Biochemist: The target is an ABM domain-containing protein from Bacillales.

Target sequence: MSQFSLFGKFTVEEENRDLLADILLEAAESMKEQEACEVYIVSVSESEADAVYVYETWRDEEAHQASLSLEVTQKLISRAKPIITGMERIQSLKTLGGKGV

Starting minibinder: QNPNRKLSAGEARRELRRLARLIREKSAAGEKNYSFWYNSLGDLTEIRRRSPEPTSPEVERLYREAIEAIRSL

Structure prediction before any mutation:
Amino acid sequence: MSQFSLFGKFTVEEENRDLLADILLEAAESMKEQEACEVYIVSVSESEADAVYVYETWRDEEAHQASLSLEVTQKLISRAKPIITGMERIQSLKTLGGKGV
Amino acid sequence: QNPNRKLSAGEARRELRRLARLIREKSAAGEKNYSFWYNSLGDLTEIRRRSPEPTSPEVERLYREAIEAIRSL
């Protein structure tokens, strides 16, 4: 059965990238309690001081949308709102399987 | 309806105005929902990405106004 993955990035001023990454890592930790979330990976690139990338895999798109309303998610992200300057949805993917999923 | 289709400048202006209005309405209603903030921020970025290049001054202005409206959420 296929799953729903998405790859995106949040942009910030450079001095706030590490703070955003830490907030998103707390979000990733909370996803361990979400059975519908299979993958939640936070990454940075040394060539982009103003971005934090997130790769997520969910049971389906509806499960991802529901996660956006979780209280724990909203509390963590309320700390990120003041510093986020943009968000790009790089790609939505139908995940067919693979190692780690 | 193709999410990768380039928008005309007129389409970009109309979409930015529509989204900015919706954002301001939700803000005035006291909406405190990360889902709406998240999806609106993504939609604004998408409209900007699909706009003609170079981006016209009017599209830039409308984008900045919409981004400013998001910060009130």
């Amino acid at each position: 059965m296929s799953q729903f993955s998405l790859f995106g990035k949040f942009t910030v001023e450079e001095e706030n990238r590490d703070l955003l990454a830490d907030i998103l890592l707390e979000a990733a930790e909370s996803m361990k309690e979400q059975e519908a979330c299979e993958v939640y990976i936070v990454s940075v690139s040394e060539s982009e001081a103003d971005a934090v990338y997130v790769y997520e895999t969910w049971r389906d798109e509806e499960a991802h949308q529901a996660s956006l309303s979780l209280e724990v998610t909203q509390k963590l992200i309320s700390r990120a709102k003041p510093i986020i300057t943009g968000m790009e949805r790089i790609q939505s993917l139908k995940t067919l399987g693979g190692k780690g999923v | 309806q193709n999410p990768n289709r380039k928008l005309s400048a007129g389409e970009a202006r109309r979409e930015l105005r529509r989204l900015a209005r919706l954002i301001r309405e939700k803000s005035a209603a006291g909406e405190k929902n990360y889902s709406f903030w998240y999806n609106s921020l993504g939609d604004l970025t998408e409209i900007r990405r699909r706009s003609p290049e170079p981006t016209s001054p009017e599209v830039e202005r409308l984008y900045r106004e919409a981004i400013e409206a998001i910060r009130s959420l």

Every structure and binding outcome here is a computed prediction, not a measurement.

With this binder as the template, what do tyrosine 38 to histidine and glycine 42 to tyrosine do?

Structural biologist: They give a predicted loss. In the binder's second helix, Tyr38 lies against the target's Phe10, His64, Leu68 and Met87, while Gly42 only grazes Met87 and Arg89. The mutant cannot be placed reliably, and neither mutation can be blamed alone.

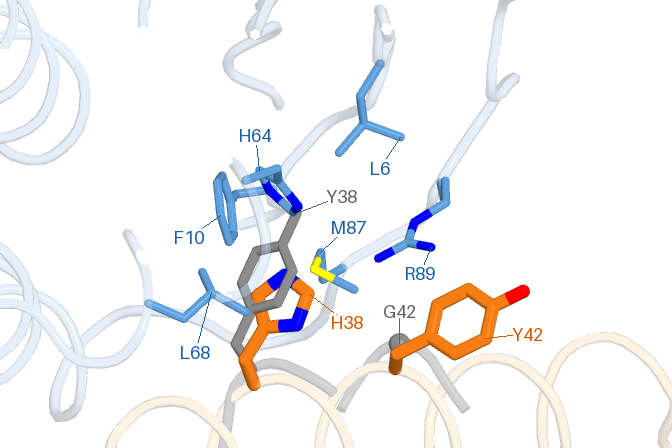
Tyrosine 38 to histidine and glycine 42 to tyrosine near Leu68, Met87 and Arg89, with old side chains gray, new ones orange and target residues blue. The close-ups each come from a single predicted structure, whose polar contacts are dashed; the discussion ignores those that don't recur across predictions.

Biochemist: What about serine 35 to isoleucine, in the same helix?

Structural biologist: Computed binding goes down. Ser35 rests against the target's Leu68, but with isoleucine the binding position becomes uncertain. A branched, greasy side chain may fit poorly here.

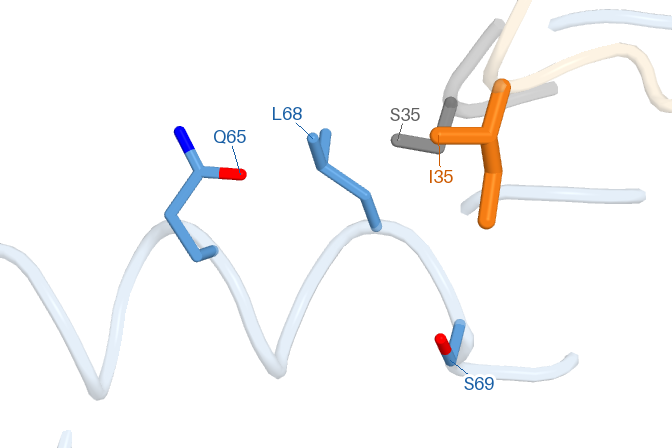
Serine 35 to isoleucine beside the target's Gln65, Leu68 and Ser69.

Biochemist: And tryptophan 37 to aspartate?

Structural biologist: That is a poorer predicted binder, with no dependable docking. Trp37 covers the target's Ile77 and Lys81, and a short carboxylate probably cannot replace that broad nonpolar surface, even near a lysine.

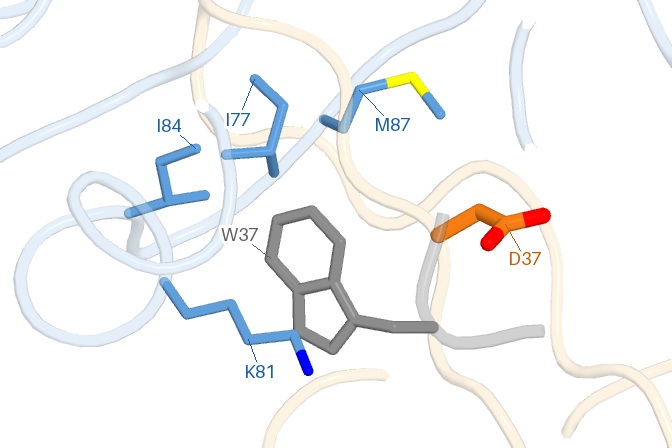
Tryptophan 37 to aspartate, overlaid on the template's pose, near the target's Ile77 and Lys81.

Biochemist: How does leucine 41 to tryptophan fare?

Structural biologist: The modelled interface improves. Leu41 contacts Gly86 and Met87 on a target strand, and the larger indole reaches Thr85 too, plausibly covering the strand better. The binder's Tyr34 gains Ser78 and Lys81, and Ser35 hydrogen-bonds to the backbone of Leu68 instead of just resting there. Tyr38 loses Phe10 and Asp43 loses its salt bridge to Arg89, but this design becomes the template.

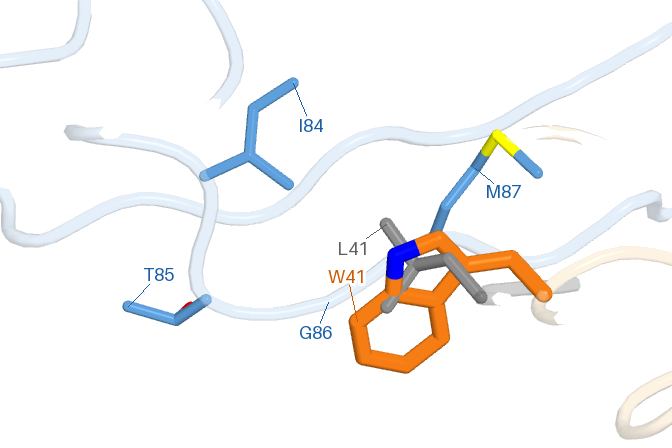
Leucine 41 to tryptophan against the target's Thr85, Gly86 and Met87.

Biochemist: Then tyrosine 38 to tryptophan with tryptophan 41 to tyrosine?

Structural biologist: Predicted affinity decreases. Trp38 picks up the target's Phe10 but gives up His64 and Arg89, while Tyr41 no longer reaches Thr85. The two aromatics appear not to be interchangeable, though either change could be responsible.

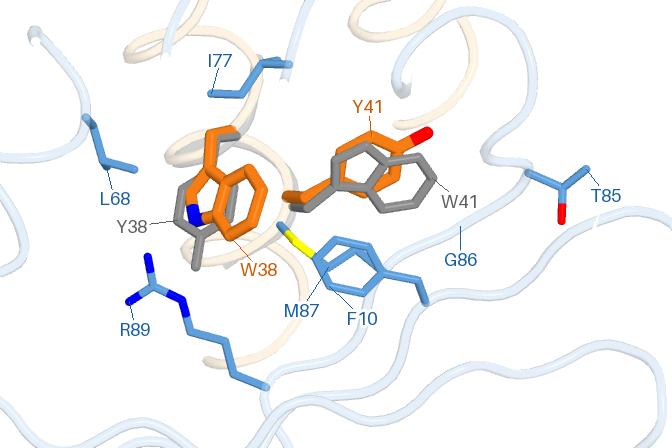
Tyrosine 38 to tryptophan and tryptophan 41 to tyrosine near the target's Phe10, Leu68, Thr85 and Met87.

Biochemist: What happens with glycine 42 to phenylalanine?

Structural biologist: Computed binding is essentially unchanged. The ring leans on the target's Arg89, which glycine scarcely met, and the binder's Trp37 gains Met87. Losing the hydrogen bond from Asn39 to Arg89 may offset that. The template keeps glycine.

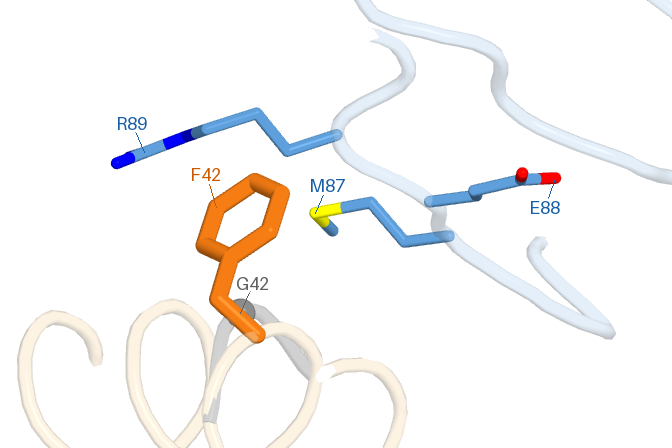
Glycine 42 to phenylalanine beside the target's Met87, Glu88 and Arg89.

Biochemist: And glycine 42 to serine with arginine 71 to proline?

Structural biologist: The predicted loss is large, and no trustworthy complex emerges. Both original residues have only marginal contacts, Arg71 with the target's Thr85. Proline could disrupt the binder's third helix, where Arg71 sits, but its effect is not isolated.

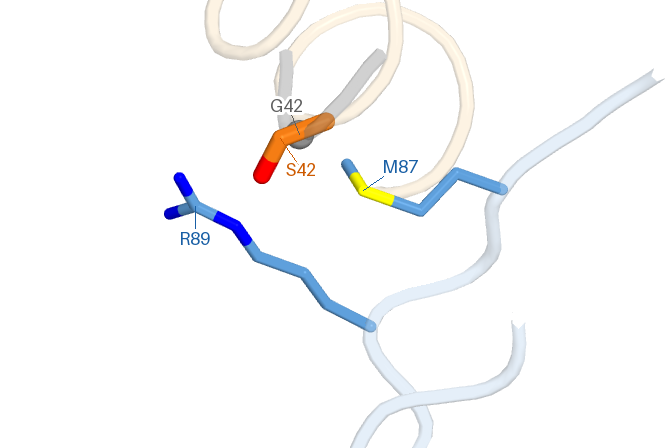
Glycine 42 to serine, overlaid on the template's pose, near the target's Met87 and Arg89.

Biochemist: What does tyrosine 38 to lysine do?

Structural biologist: The modelled interface deteriorates sharply. The template's ring sits among the target's His64, Leu68, Met87 and Arg89, whereas the lysine design has no reliable placement. A flexible, positive side chain likely suits neither the nonpolar patch nor the nearby arginine.

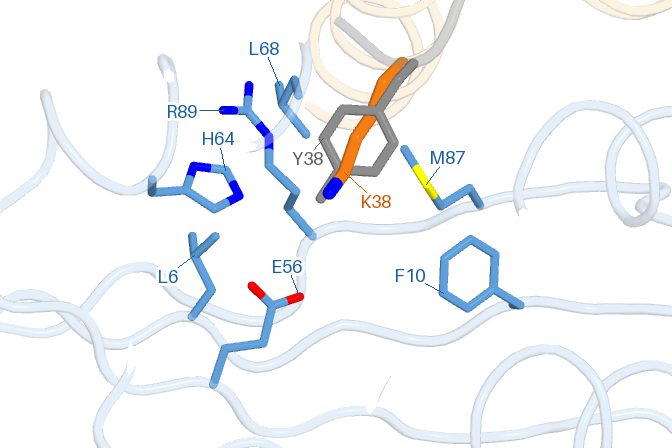
Tyrosine 38 to lysine among the target's His64, Leu68, Met87 and Arg89.

Biochemist: How about tyrosine 34 to serine with threonine 45 to arginine?

Structural biologist: Computed binding drops. At the start of the second helix, Ser34 keeps the target's Gln74 and Ile77 but falls short of Ser78 and Lys81. Farther along, Arg45 only brushes Arg89 and Ile90, losing threonine's hydrogen bond to the Arg89 backbone. The binder's Ser35 and Asn39 also lose hydrogen bonds, although Arg71 gains Thr85. Reduced coverage and neighboring positive charges could both contribute.

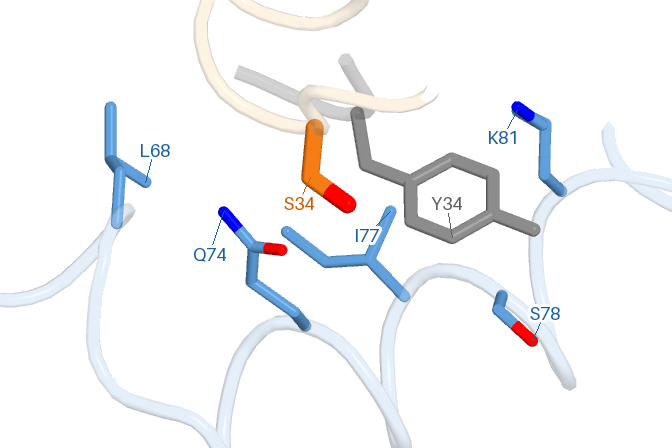
Tyrosine 34 to serine beside the target's Gln74, Ile77, Ser78 and Lys81.

Biochemist: And serine 35 to aspartate?

Structural biologist: Predicted affinity holds about level. Ser35 hydrogen-bonds to the target's Gln74 and the backbone of Leu68, while aspartate simply rests against Leu68. Given the isoleucine result, being small and polar may matter more than those particular bonds. Serine stays.

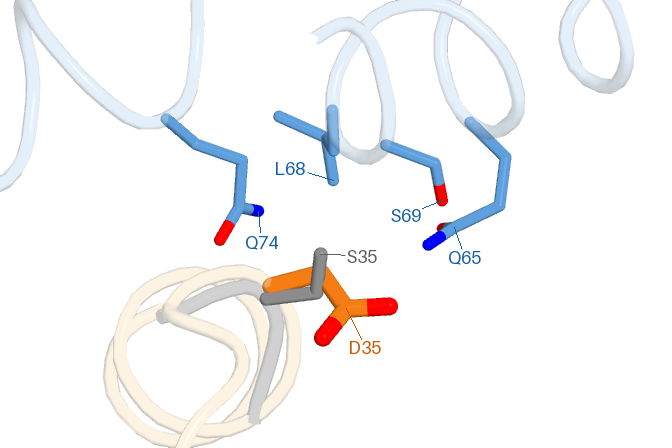
Serine 35 to aspartate near the target's Leu68 and Gln74.

Biochemist: What comes of tyrosine 34 to methionine with threonine 45 to alanine?

Structural biologist: A predicted gain, and both mutations enter the template. Met34 keeps tyrosine's contacts with the target's Gln74, Ile77, Ser78 and Lys81, and its backbone now hydrogen-bonds to Gln74. The binder's Arg71 settles against Thr85, while Ala45 and Asn39 lack the earlier hydrogen bonds to Arg89. Flexible methionine may fit the target helix more closely, but the credit belongs to the pair.

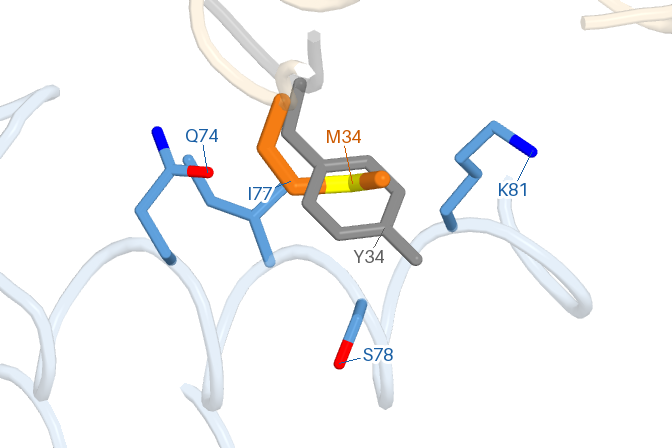
Tyrosine 34 to methionine along the target's Gln74, Ile77, Ser78 and Lys81.

Biochemist: What about phenylalanine 36 to leucine with glycine 42 to phenylalanine?

Structural biologist: That is a much poorer predicted binder. Phe42 meets the target's Met87, Glu88 and Arg89, and Trp37 gains Met87, but Ser35 loses both hydrogen bonds and Met34 loses Ser78. Neither residue at 36 makes lasting target contact. Since Phe42 was neutral on an earlier template, Phe36 may support the binder's fold, though that is only an inference.

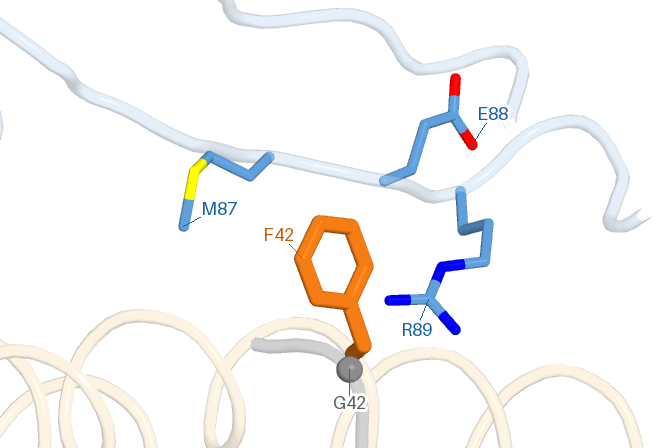
Glycine 42 to phenylalanine alongside the target's Met87, Glu88 and Arg89.

Biochemist: And tyrosine 38 to isoleucine with alanine 45 to lysine?

Structural biologist: Computed binding goes down steeply. Ile38 keeps the target's Met87 but loses His64 and Leu68, and the binder's Asn33 and Met34 lose their hydrogen bonds to Gln74. Lys45 forms a salt bridge with Glu88, which alanine could not, yet that apparently cannot make up for the losses.

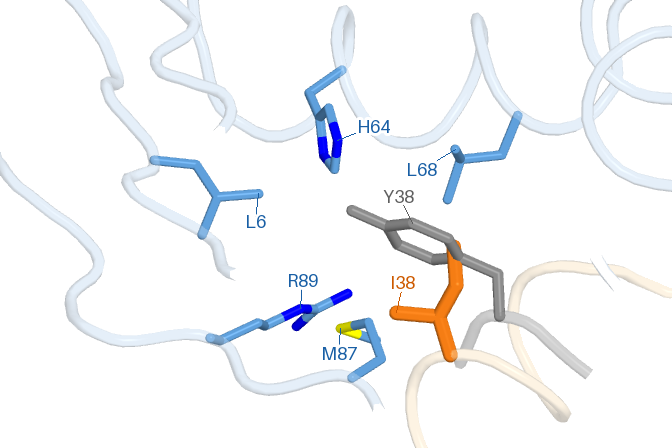
Tyrosine 38 to isoleucine near the target's His64, Leu68 and Met87.

Biochemist: What does tyrosine 38 to tryptophan do by itself?

Structural biologist: It brings a predicted loss. The indole keeps the target's Leu68 and Met87 and adds Phe10 and Ile77, but loses His64. Tyrosine's shape and hydroxyl seem to suit this site better than extra bulk does.

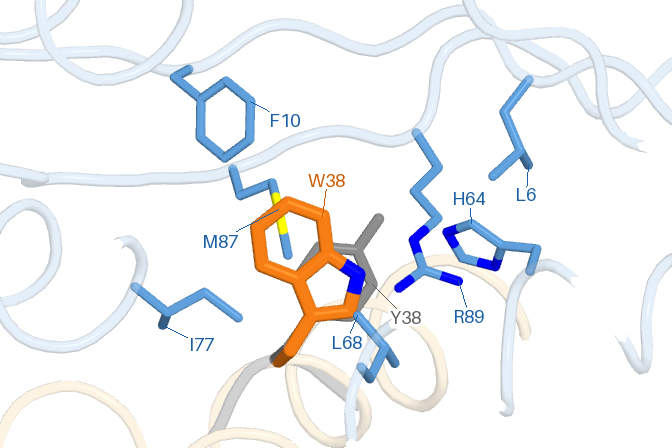
Tyrosine 38 to tryptophan among the target's Phe10, His64, Leu68, Ile77 and Met87.

Biochemist: And serine 35 to leucine with tryptophan 41 to serine?

Structural biologist: Predicted affinity decreases greatly, and the binder's position is unresolved. Leucine's side chain cannot make serine's hydrogen bonds to the target's Leu68 and Gln74, and serine cannot span Thr85 to Met87 as tryptophan does. Either could be costly.

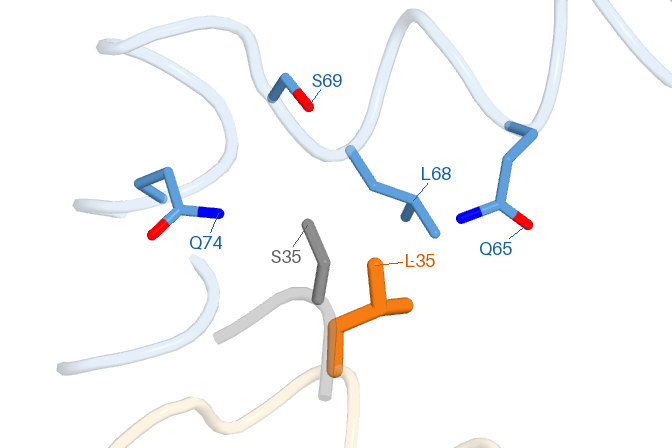
Serine 35 to leucine, overlaid on the template's pose, near the target's Leu68 and Gln74.

Biochemist: How does leucine 73 to arginine, at the binder's C-terminus, fare?

Structural biologist: The modelled interface improves greatly, making this the template. Leu73 hydrogen-bonds through its backbone to the target's Lys81, which Arg73 hardly touches, so its own contacts do not explain the gain. Elsewhere, the binder's Tyr38 gains Ile77 and a hydrogen bond to His64, and Ser35 nestles against Leu68. Met34 releases Lys81, and Trp37 releases Ile77 and Ile84. The benefit may come from this reseating.

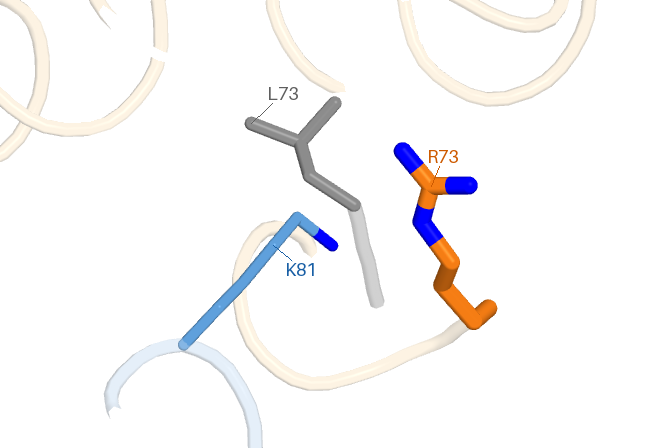
Leucine 73 to arginine near the target's Lys81, with the previous binder overlaid on the new pose.

Biochemist: What about asparagine 33 to leucine?

Structural biologist: That is a large predicted loss. Asn33, in the loop before the second helix, hydrogen-bonds to the target's Gln74, while leucine makes no persistent contact. The binder shifts: Met34 and Ser35 lose their hydrogen bonds, although Met34 and Trp37 regain the contacts they had released. Asn33 probably helps hold this polar network in register.

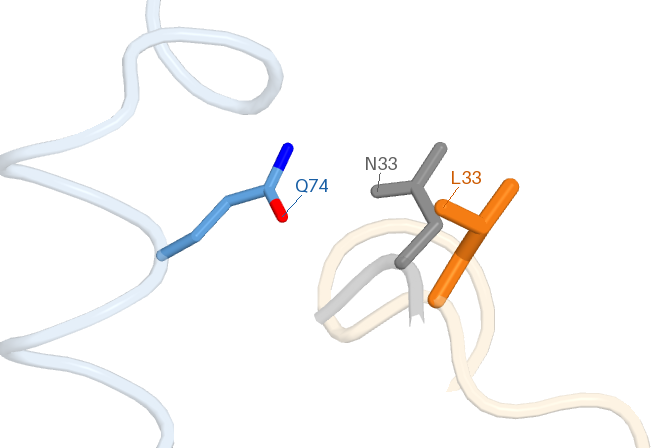
Asparagine 33 to leucine beside the target's Gln74.

Biochemist: Which design is best overall?

Structural biologist: The one carrying tyrosine 34 to methionine, leucine 41 to tryptophan, threonine 45 to alanine and leucine 73 to arginine. It is a far better predicted binder than the start, with a confidently modelled interface.

Final sequence: QNPNRKLSAGEARRELRRLARLIREKSAAGEKNMSFWYNSWGDLAEIRRRSPEPTSPEVERLYREAIEAIRSR

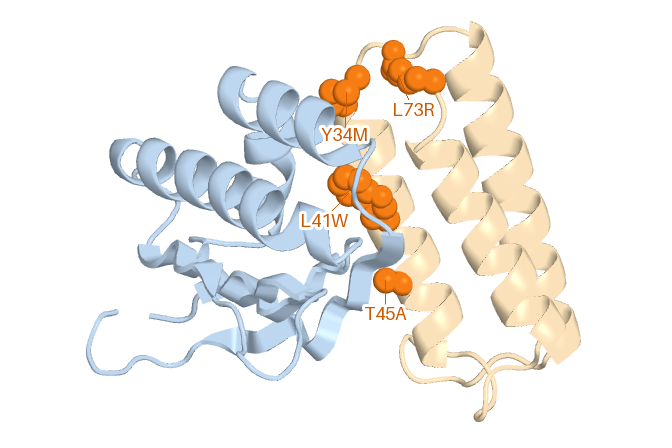
The final complex, with the target pale blue, the binder pale orange and side chains that differ from the start as orange spheres.

Biochemist: So what does this target want from a binder?

Structural biologist: The predictions favor an aromatic center on the second helix. Tyr38 contacts the target's Leu68 and Ile77 and hydrogen-bonds to His64 and Arg89. Trp41 ends up among Phe10, Ile77, Ala80, Lys81, Ile84 and Met87, while Trp37 covers Lys81.

Beside that center, they favor Asn33, a small polar residue at 35 and methionine at 34, all engaging the target's Gln74. Methionine's gain comes paired with alanine at 45. Position 42 can tolerate bulk but gains nothing evident from it.

The third helix adds hydrogen bonds from Tyr63 and Arg64 to the target's strand backbone and a salt bridge from Arg71 to Glu13, though none is tested alone. Arginine at 73 is favored, seemingly indirectly.

The predictions argue against replacing Tyr38, putting aspartate at 37 or making 33 or 35 greasy. Shrinking 41, changing Phe36 and placing proline at 71 are also suspect, though each appears only alongside another mutation.